Side-chain changes in a nanobody modelled against a TIGR02450 family protein

The target is a TIGR02450 family Trp-rich protein from Pseudomonadota, possibly a single domain of it. Its site comprises strand residues L32, I34, K35, H48, A50, E52 and G57 through I61, with loop residues V54, H55, S56 and W77. All structures and binding effects described here are computed, not measured.

Target sequence: MHLQKHNNVRPSKLLNSKWTAVTPANKEKHFLVIKLCAAATPDEPVTHVALEAVHSGRVQILPWRALQDAAQWHQGWKT

Starting nanobody: EVQLVESGGGLVQPGGSLRLSCTASGMSFDIYRRGWYRQAPGNQRELAATISSTGRTNYADSVKGRFTISRDKNTVYLQMNSLKPEDTAVYYCHLDLISPTGVKLEYWGQGTQVTVSS

Co-folded model of the target and the binder:
Amino acid sequence: MHLQKHNNVRPSKLLNSKWTAVTPANKEKHFLVIKLCAAATPDEPVTHVALEAVHSGRVQILPWRALQDAAQWHQGWKT
Amino acid sequence: EVQLVESGGGLVQPGGSLRLSCTASGMSFDIYRRGWYRQAPGNQRELAATISSTGRTNYADSVKGRFTISRDKNTVYLQMNSLKPEDTAVYYCHLDLISPTGVKLEYWGQGTQVTVSS
Repeated sequence: MHLQKHNNVRPSKLLNSKWTAVTPANKEKHFLVIKLCAAATPDEPVTHVALEAVHSGRVQILPWRALQDAAQWHQGWKT
Repeated sequence: EVQLVESGGGLVQPGGSLRLSCTASGMSFDIYRRGWYRQAPGNQRELAATISSTGRTNYADSVKGRFTISRDKNTVYLQMNSLKPEDTAVYYCHLDLISPTGVKLEYWGQGTQVTVSS
């Protein structure tokens, strides 16, 4: 049984944060949060982030909680 | 309704220059990656250049050093210098983004013809 690894993230602090895909695809390894996306509900103002791949410039919109999964994401730009 | 309108194509002699423009309307494109693709007759459509919302650029090797992509609020530009006959193609404006559900959202213009010939 493996312990589930989590990144310690605060959604209001995610803007401009740097991330690395644990399993890079399509030459996309390093990413930058370029925008915080708001909810319709007042009790959770941030729901998603816009994540830009540094190499390609491709942007994907993710639930911010996706960045908690350390099996998919390392915080920072790692080698 | 989302619309992409290209302009600036035409006929030019080898060594000449053209500037393509593409104006997007119908929604905000502030985080979309913007690009230019081209298609010569009988060939597949290929990437020429992209620019991200933060200004990161990528170029096909065949155009690097000769083409410069840039952007404005709702417009993307392609400055094409030192044009060669092999640059003759229809040039298409392109926007893309990956949605929260993982679906690629993309938009294409109708294309503008660039012809490089004596």

Numbering is sequential along each chain and follows no antibody scheme. Initially, the binder's CDR1 meets target I34, K35, A50 and S56 through R58, CDR2 gathers around target E52, and CDR3 runs along target R58 through I61. Each trial makes one change to the incumbent, the best design so far.

The first trial, L to M at position 97 in CDR3, is predicted to perform on par with the incumbent. Leucine touches target V59 and I61, methionine only I61. Binder I31 picks up both residues while binder P100 loses target H48, so gains and losses may cancel.

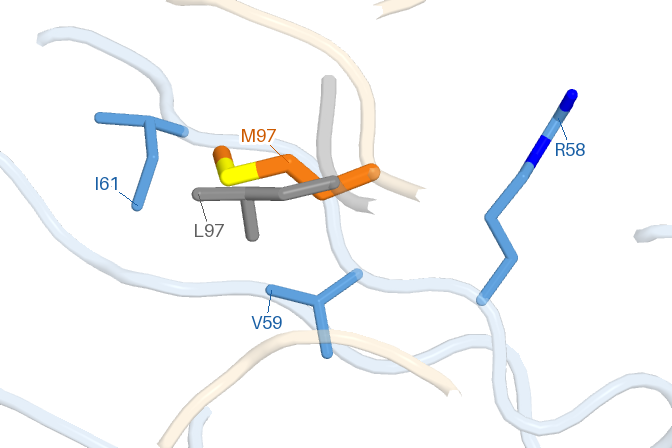
L to M at position 97 near target R58, V59 and I61, with the old side chain gray, the new one orange and target residues blue. Only one of the repeated predictions is pictured each time, with dashes for its possible hydrogen bonds; a bond that most other predictions lack is treated as absent in the text.

With T to Y at position 50 in CDR2, the modelled hold on the target loosens. Threonine only grazes target S56, whereas tyrosine rests against it and hydrogen-bonds to the backbone of H55 and S56. These added contacts do not explain the loss, though the larger ring may be hard to accommodate.

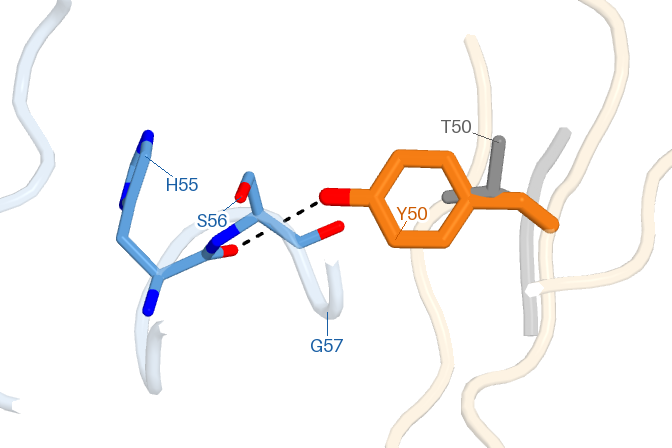
T to Y at position 50, with target H55, S56 and G57.

Changing T to I at position 54 in CDR2 decreases predicted affinity. Both side chains lie against target I34 and E52, but only threonine hydrogen-bonds to E52. Replacing the hydroxyl with hydrocarbon probably deprives that carboxylate of a useful partner.

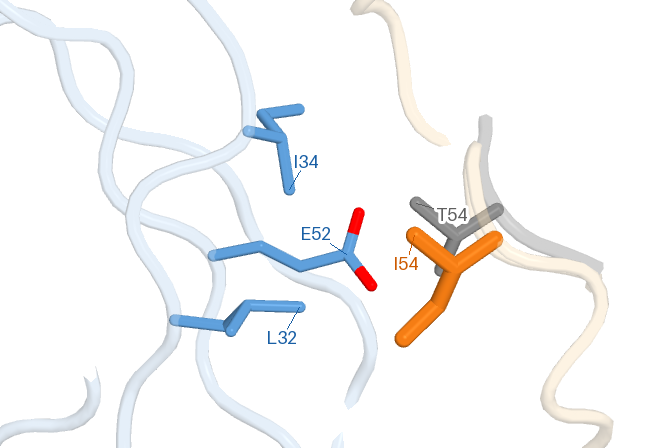
T to I at position 54, with target L32, I34 and E52.

For D to N at position 30 in CDR1, the computed call is little difference. Aspartate forms a salt bridge with target K35, while neutral asparagine makes no lasting contact. The bridge apparently adds little, as is common where water competes for the charges.

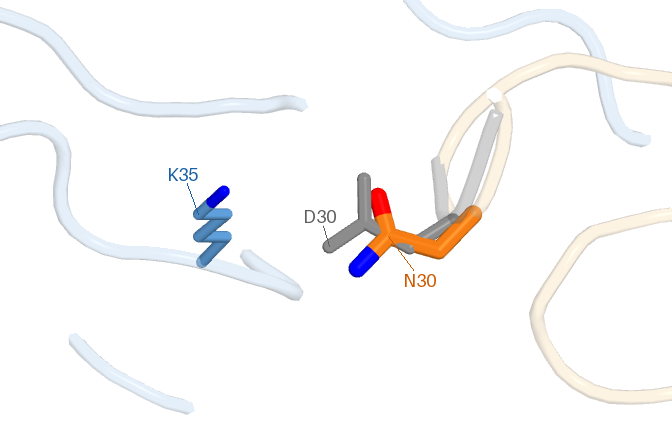
D to N at position 30, with target K35.

The model indicates that S to P at position 52 in CDR2 weakens the interface. Proline keeps serine's contact with target G57 but loses its hydrogen bond to target E52. The missing bond, proline's constraint on the backbone, or both could be responsible.

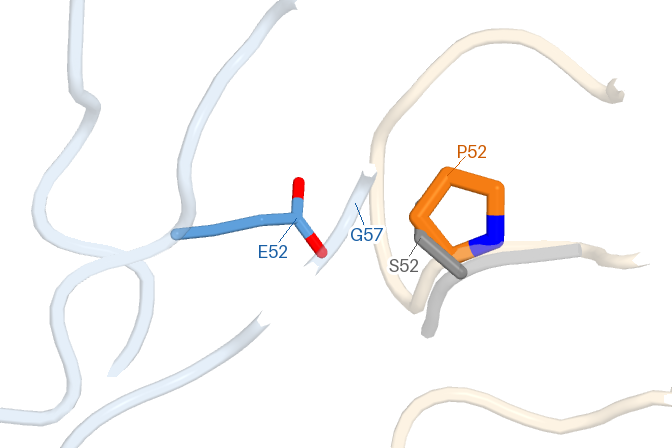
S to P at position 52, with target E52 and G57.

If R to E at position 56 is introduced into CDR2, the binder is expected to be a far looser partner. Arginine forms a salt bridge with target E52 and lies against V54, whereas the glutamate variant cannot be placed reliably on the target. Repulsion between the new carboxylate and E52 is a likely cause.

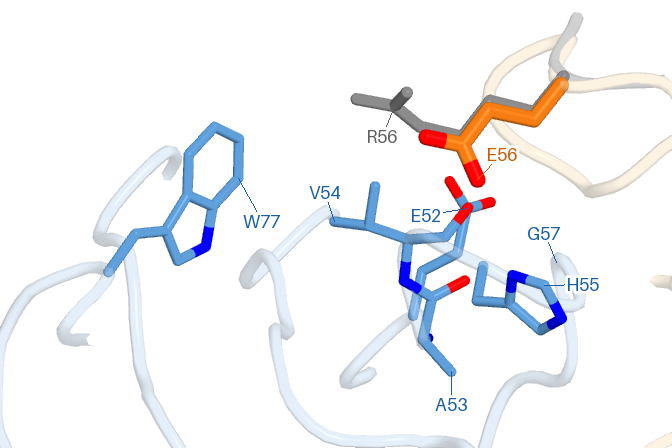
R to E at position 56, laid onto the earlier design's pose, with target E52, V54, H55 and W77.

The variant with L to I at position 97 performs about as well as the incumbent in the model. Isoleucine retains the contacts with target V59 and I61, and binder R56 gains one with target H55. This nonpolar patch seems indifferent to how the side chain branches.

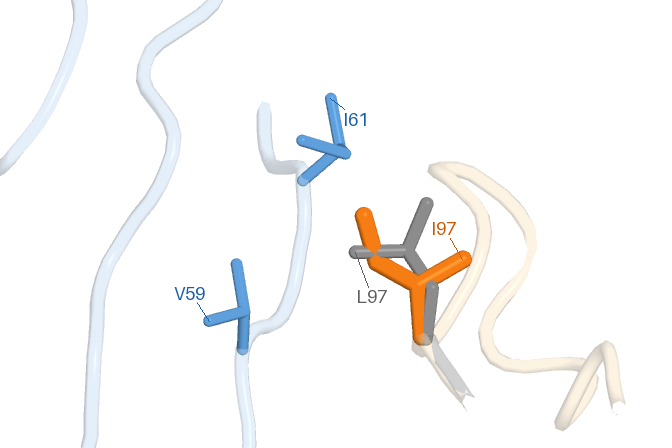
L to I at position 97, with target V59 and I61.

With R to Y at position 56, the predicted hold is essentially unchanged. Tyrosine gives up the salt bridge to target E52 but lies against V54 and H55. Binder S52 also loses its hydrogen bond to E52 and its contact with G57, and binder T54 no longer presses against E52. The ring's contacts may compensate, and a positive charge appears dispensable here. The starting design remains the incumbent.

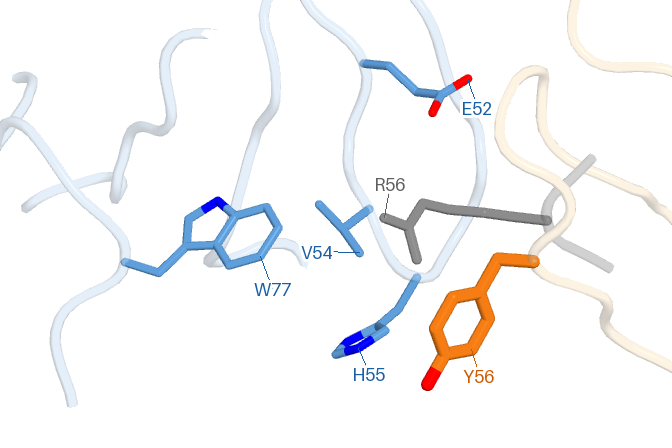
R to Y at position 56, with target E52, V54, H55 and W77.

Changing I to W at position 98 in CDR3 increases predicted affinity. Both residues lie against target R58 and Q60 and form backbone-to-backbone hydrogen bonds with V59 and I61. Since the partners are the same, the gain plausibly comes from the broad indole covering the long arginine and glutamine side chains more fully. This variant becomes the incumbent.

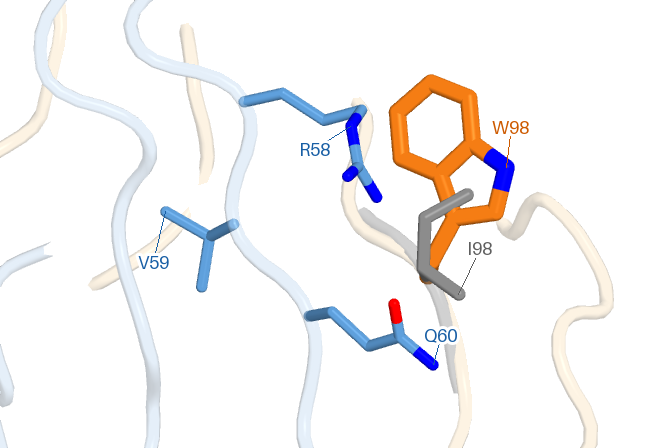
I to W at position 98, with target R58, V59 and Q60.

For S to A at position 53 in CDR2, the computed call is better. Serine hydrogen-bonds to target E52. Alanine has no hydroxyl but bonds to E52 through its backbone, and binder T54 gains a backbone bond to the same residue. The loop may now settle more closely around the carboxylate. A53 joins W98 in the incumbent.

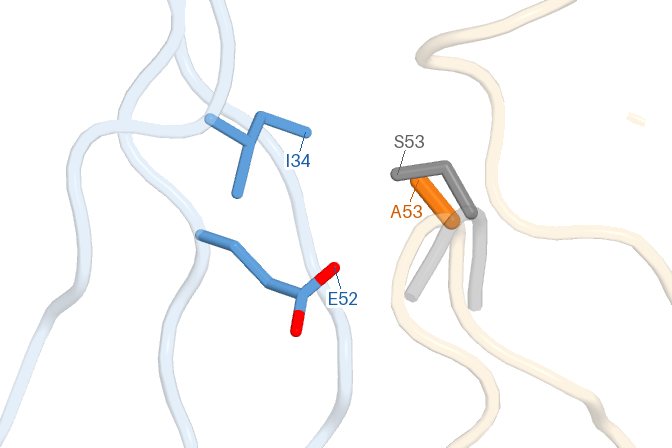
S to A at position 53, with target I34 and E52.

In the model, K to V at position 104 in CDR3 leaves the interface about as strong as before. Neither residue keeps contact with the target, which probably explains why removing the charge matters little.

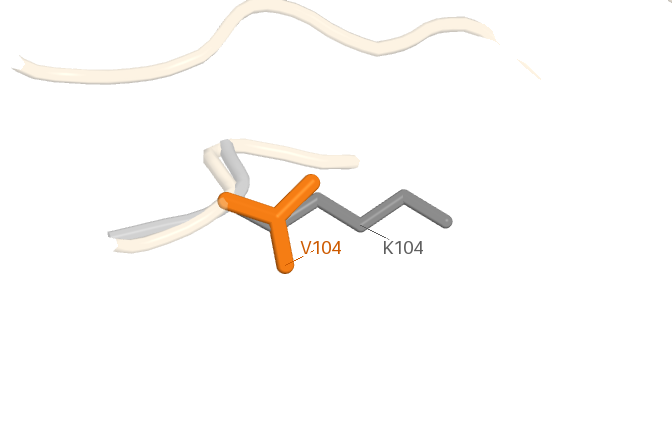
K to V at position 104, with no target residue close enough to draw.

If Y to F at position 32 is introduced into CDR1, the binder is expected to be a comparable partner. Neither ring engages the target steadily, so the lost hydroxyl has no evident role at the interface.

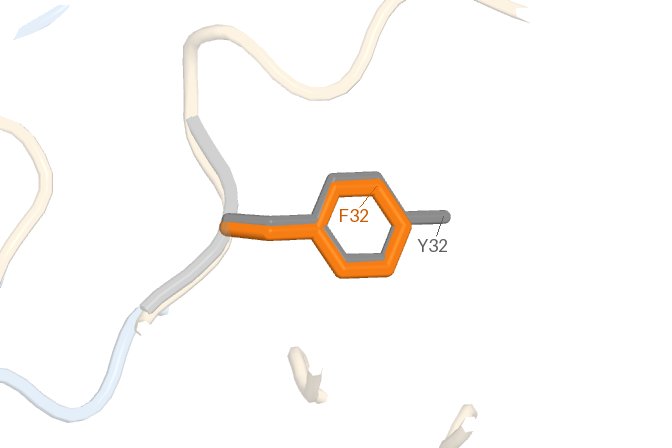
Y to F at position 32, with no target residue near enough to show.

The variant with R to K at position 56 is predicted to roughly match the incumbent. By this stage arginine rests against target V54 without its earlier salt bridge. Lysine keeps the charge and only brushes V54 and H55, suggesting that close contact here contributes little.

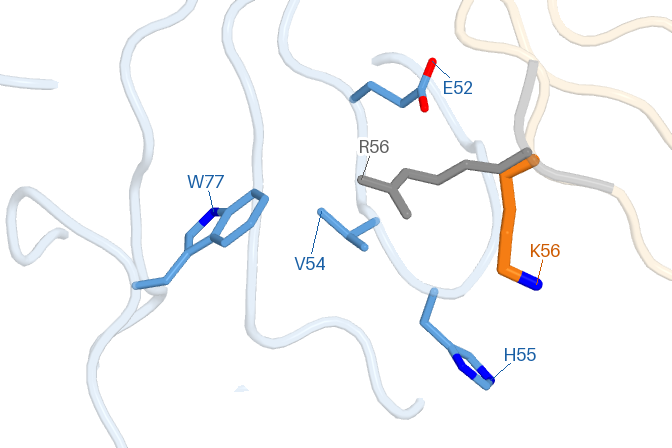
R to K at position 56, with target E52, V54, H55 and W77.

With P to V at position 100 in CDR3, the modelled hold stays much the same. Proline touches target H48 and I61, while valine touches H48 and P63. One small nonpolar contact appears to substitute for another.

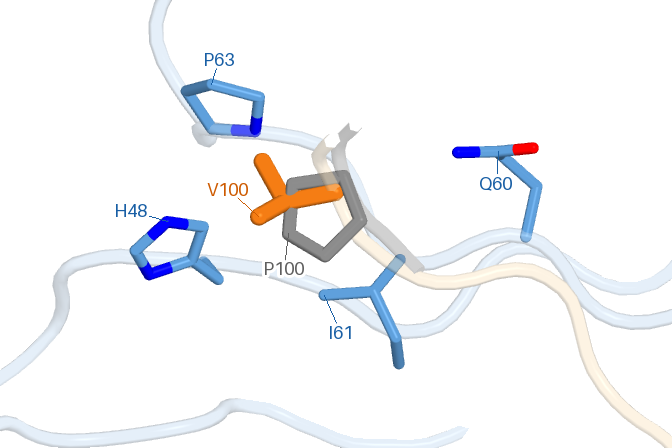
P to V at position 100, with target H48, Q60, I61 and P63.

Changing R to Y at position 56, now alongside A53 and W98, does not appreciably alter predicted affinity. Contact shifts from target V54 to H55, and binder S52 again loses its hydrogen bond to target E52. That bond therefore seems expendable, at least with tyrosine here.

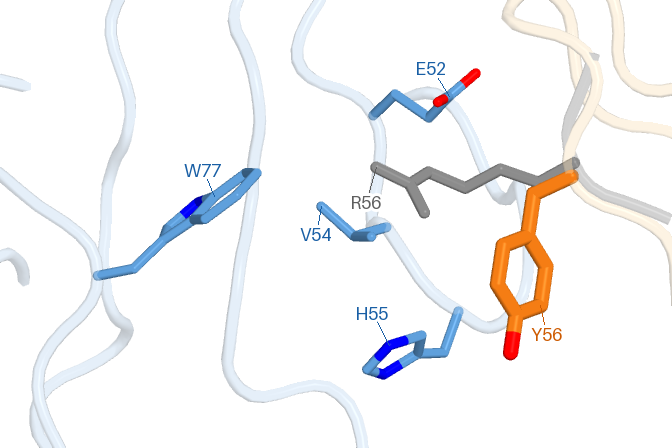
R to Y at position 56 in the updated binder, with target E52, V54, H55 and W77.

For N to F at position 58 in CDR2, the computed call is no clear difference. Asparagine, initially bonded to the backbone of target H55, only skims H55 and S56 in the incumbent. Phenylalanine finds no stable contact, so little seems lost or gained.

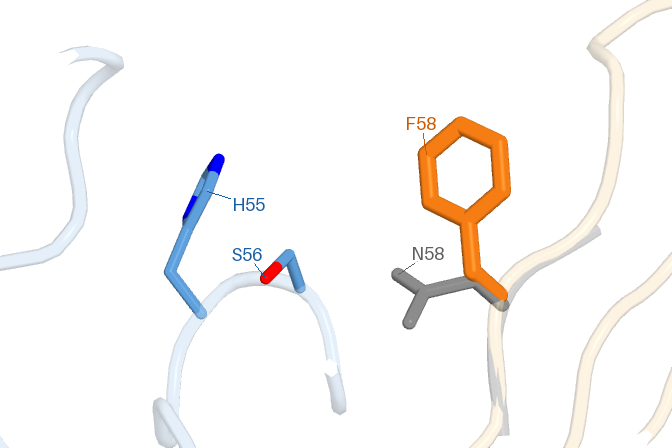
N to F at position 58, with target H55 and S56.

The model indicates that S to D at position 99 in CDR3 leaves interface strength roughly intact. Serine makes a backbone hydrogen bond with target Q60, whereas aspartate has only slight contact with I61. The contacts do not explain why losing the bond costs so little.

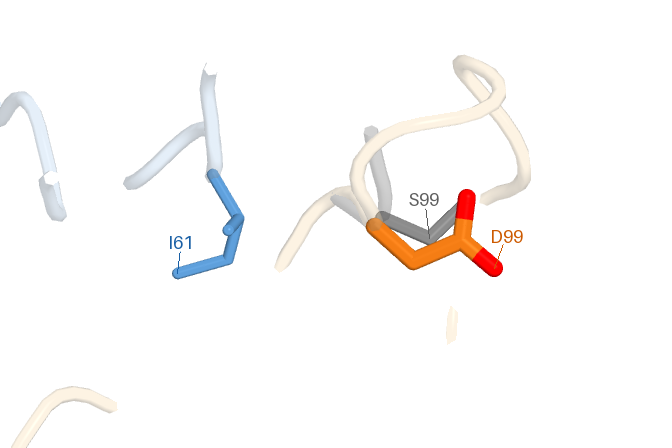
S to D at position 99, with target I61.

The best design carries I to W at position 98 and S to A at position 53. It is predicted to bind better than the starting nanobody, and its interface is modelled with confidence.

Final nanobody: EVQLVESGGGLVQPGGSLRLSCTASGMSFDIYRRGWYRQAPGNQRELAATISATGRTNYADSVKGRFTISRDKNTVYLQMNSLKPEDTAVYYCHLDLWSPTGVKLEYWGQGTQVTVSS

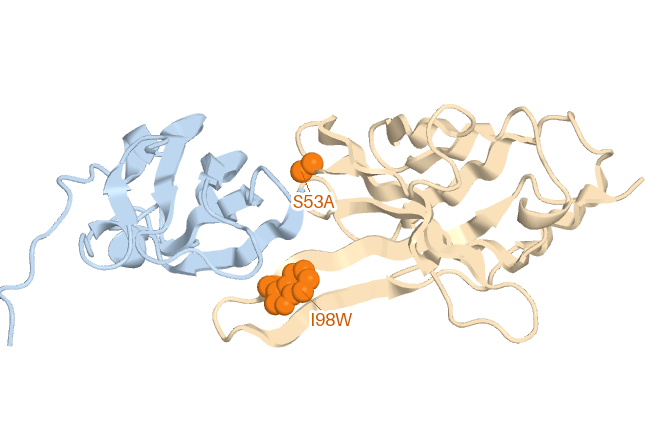
The final complex, with the target pale blue, the binder pale orange and side chains that differ from the start as orange spheres.

The predictions favor a binder anchored at two places. Along target R58 through I61, they favor backbone pairing and a large aromatic side chain, tryptophan, at binder position 98. Neighbouring position 97 accepts leucine, isoleucine or methionine, and position 100 accepts proline or valine. Around target E52, they favor hydrogen bonds from CDR2, with alanine at 53 bonding through its backbone, threonine at 54 supplying a hydroxyl, and serine preferred to proline at 52. Binder I31 and R33 also contact the target but remain untested.

Binder position 56 tolerates arginine, lysine or tyrosine, and positions 30, 32, 58, 99 and 104 tolerate the single alternative tried at each. The predictions disfavor tyrosine at 50, proline at 52, isoleucine at 54 and, most strongly, the negative charge of glutamate at 56, beside target E52.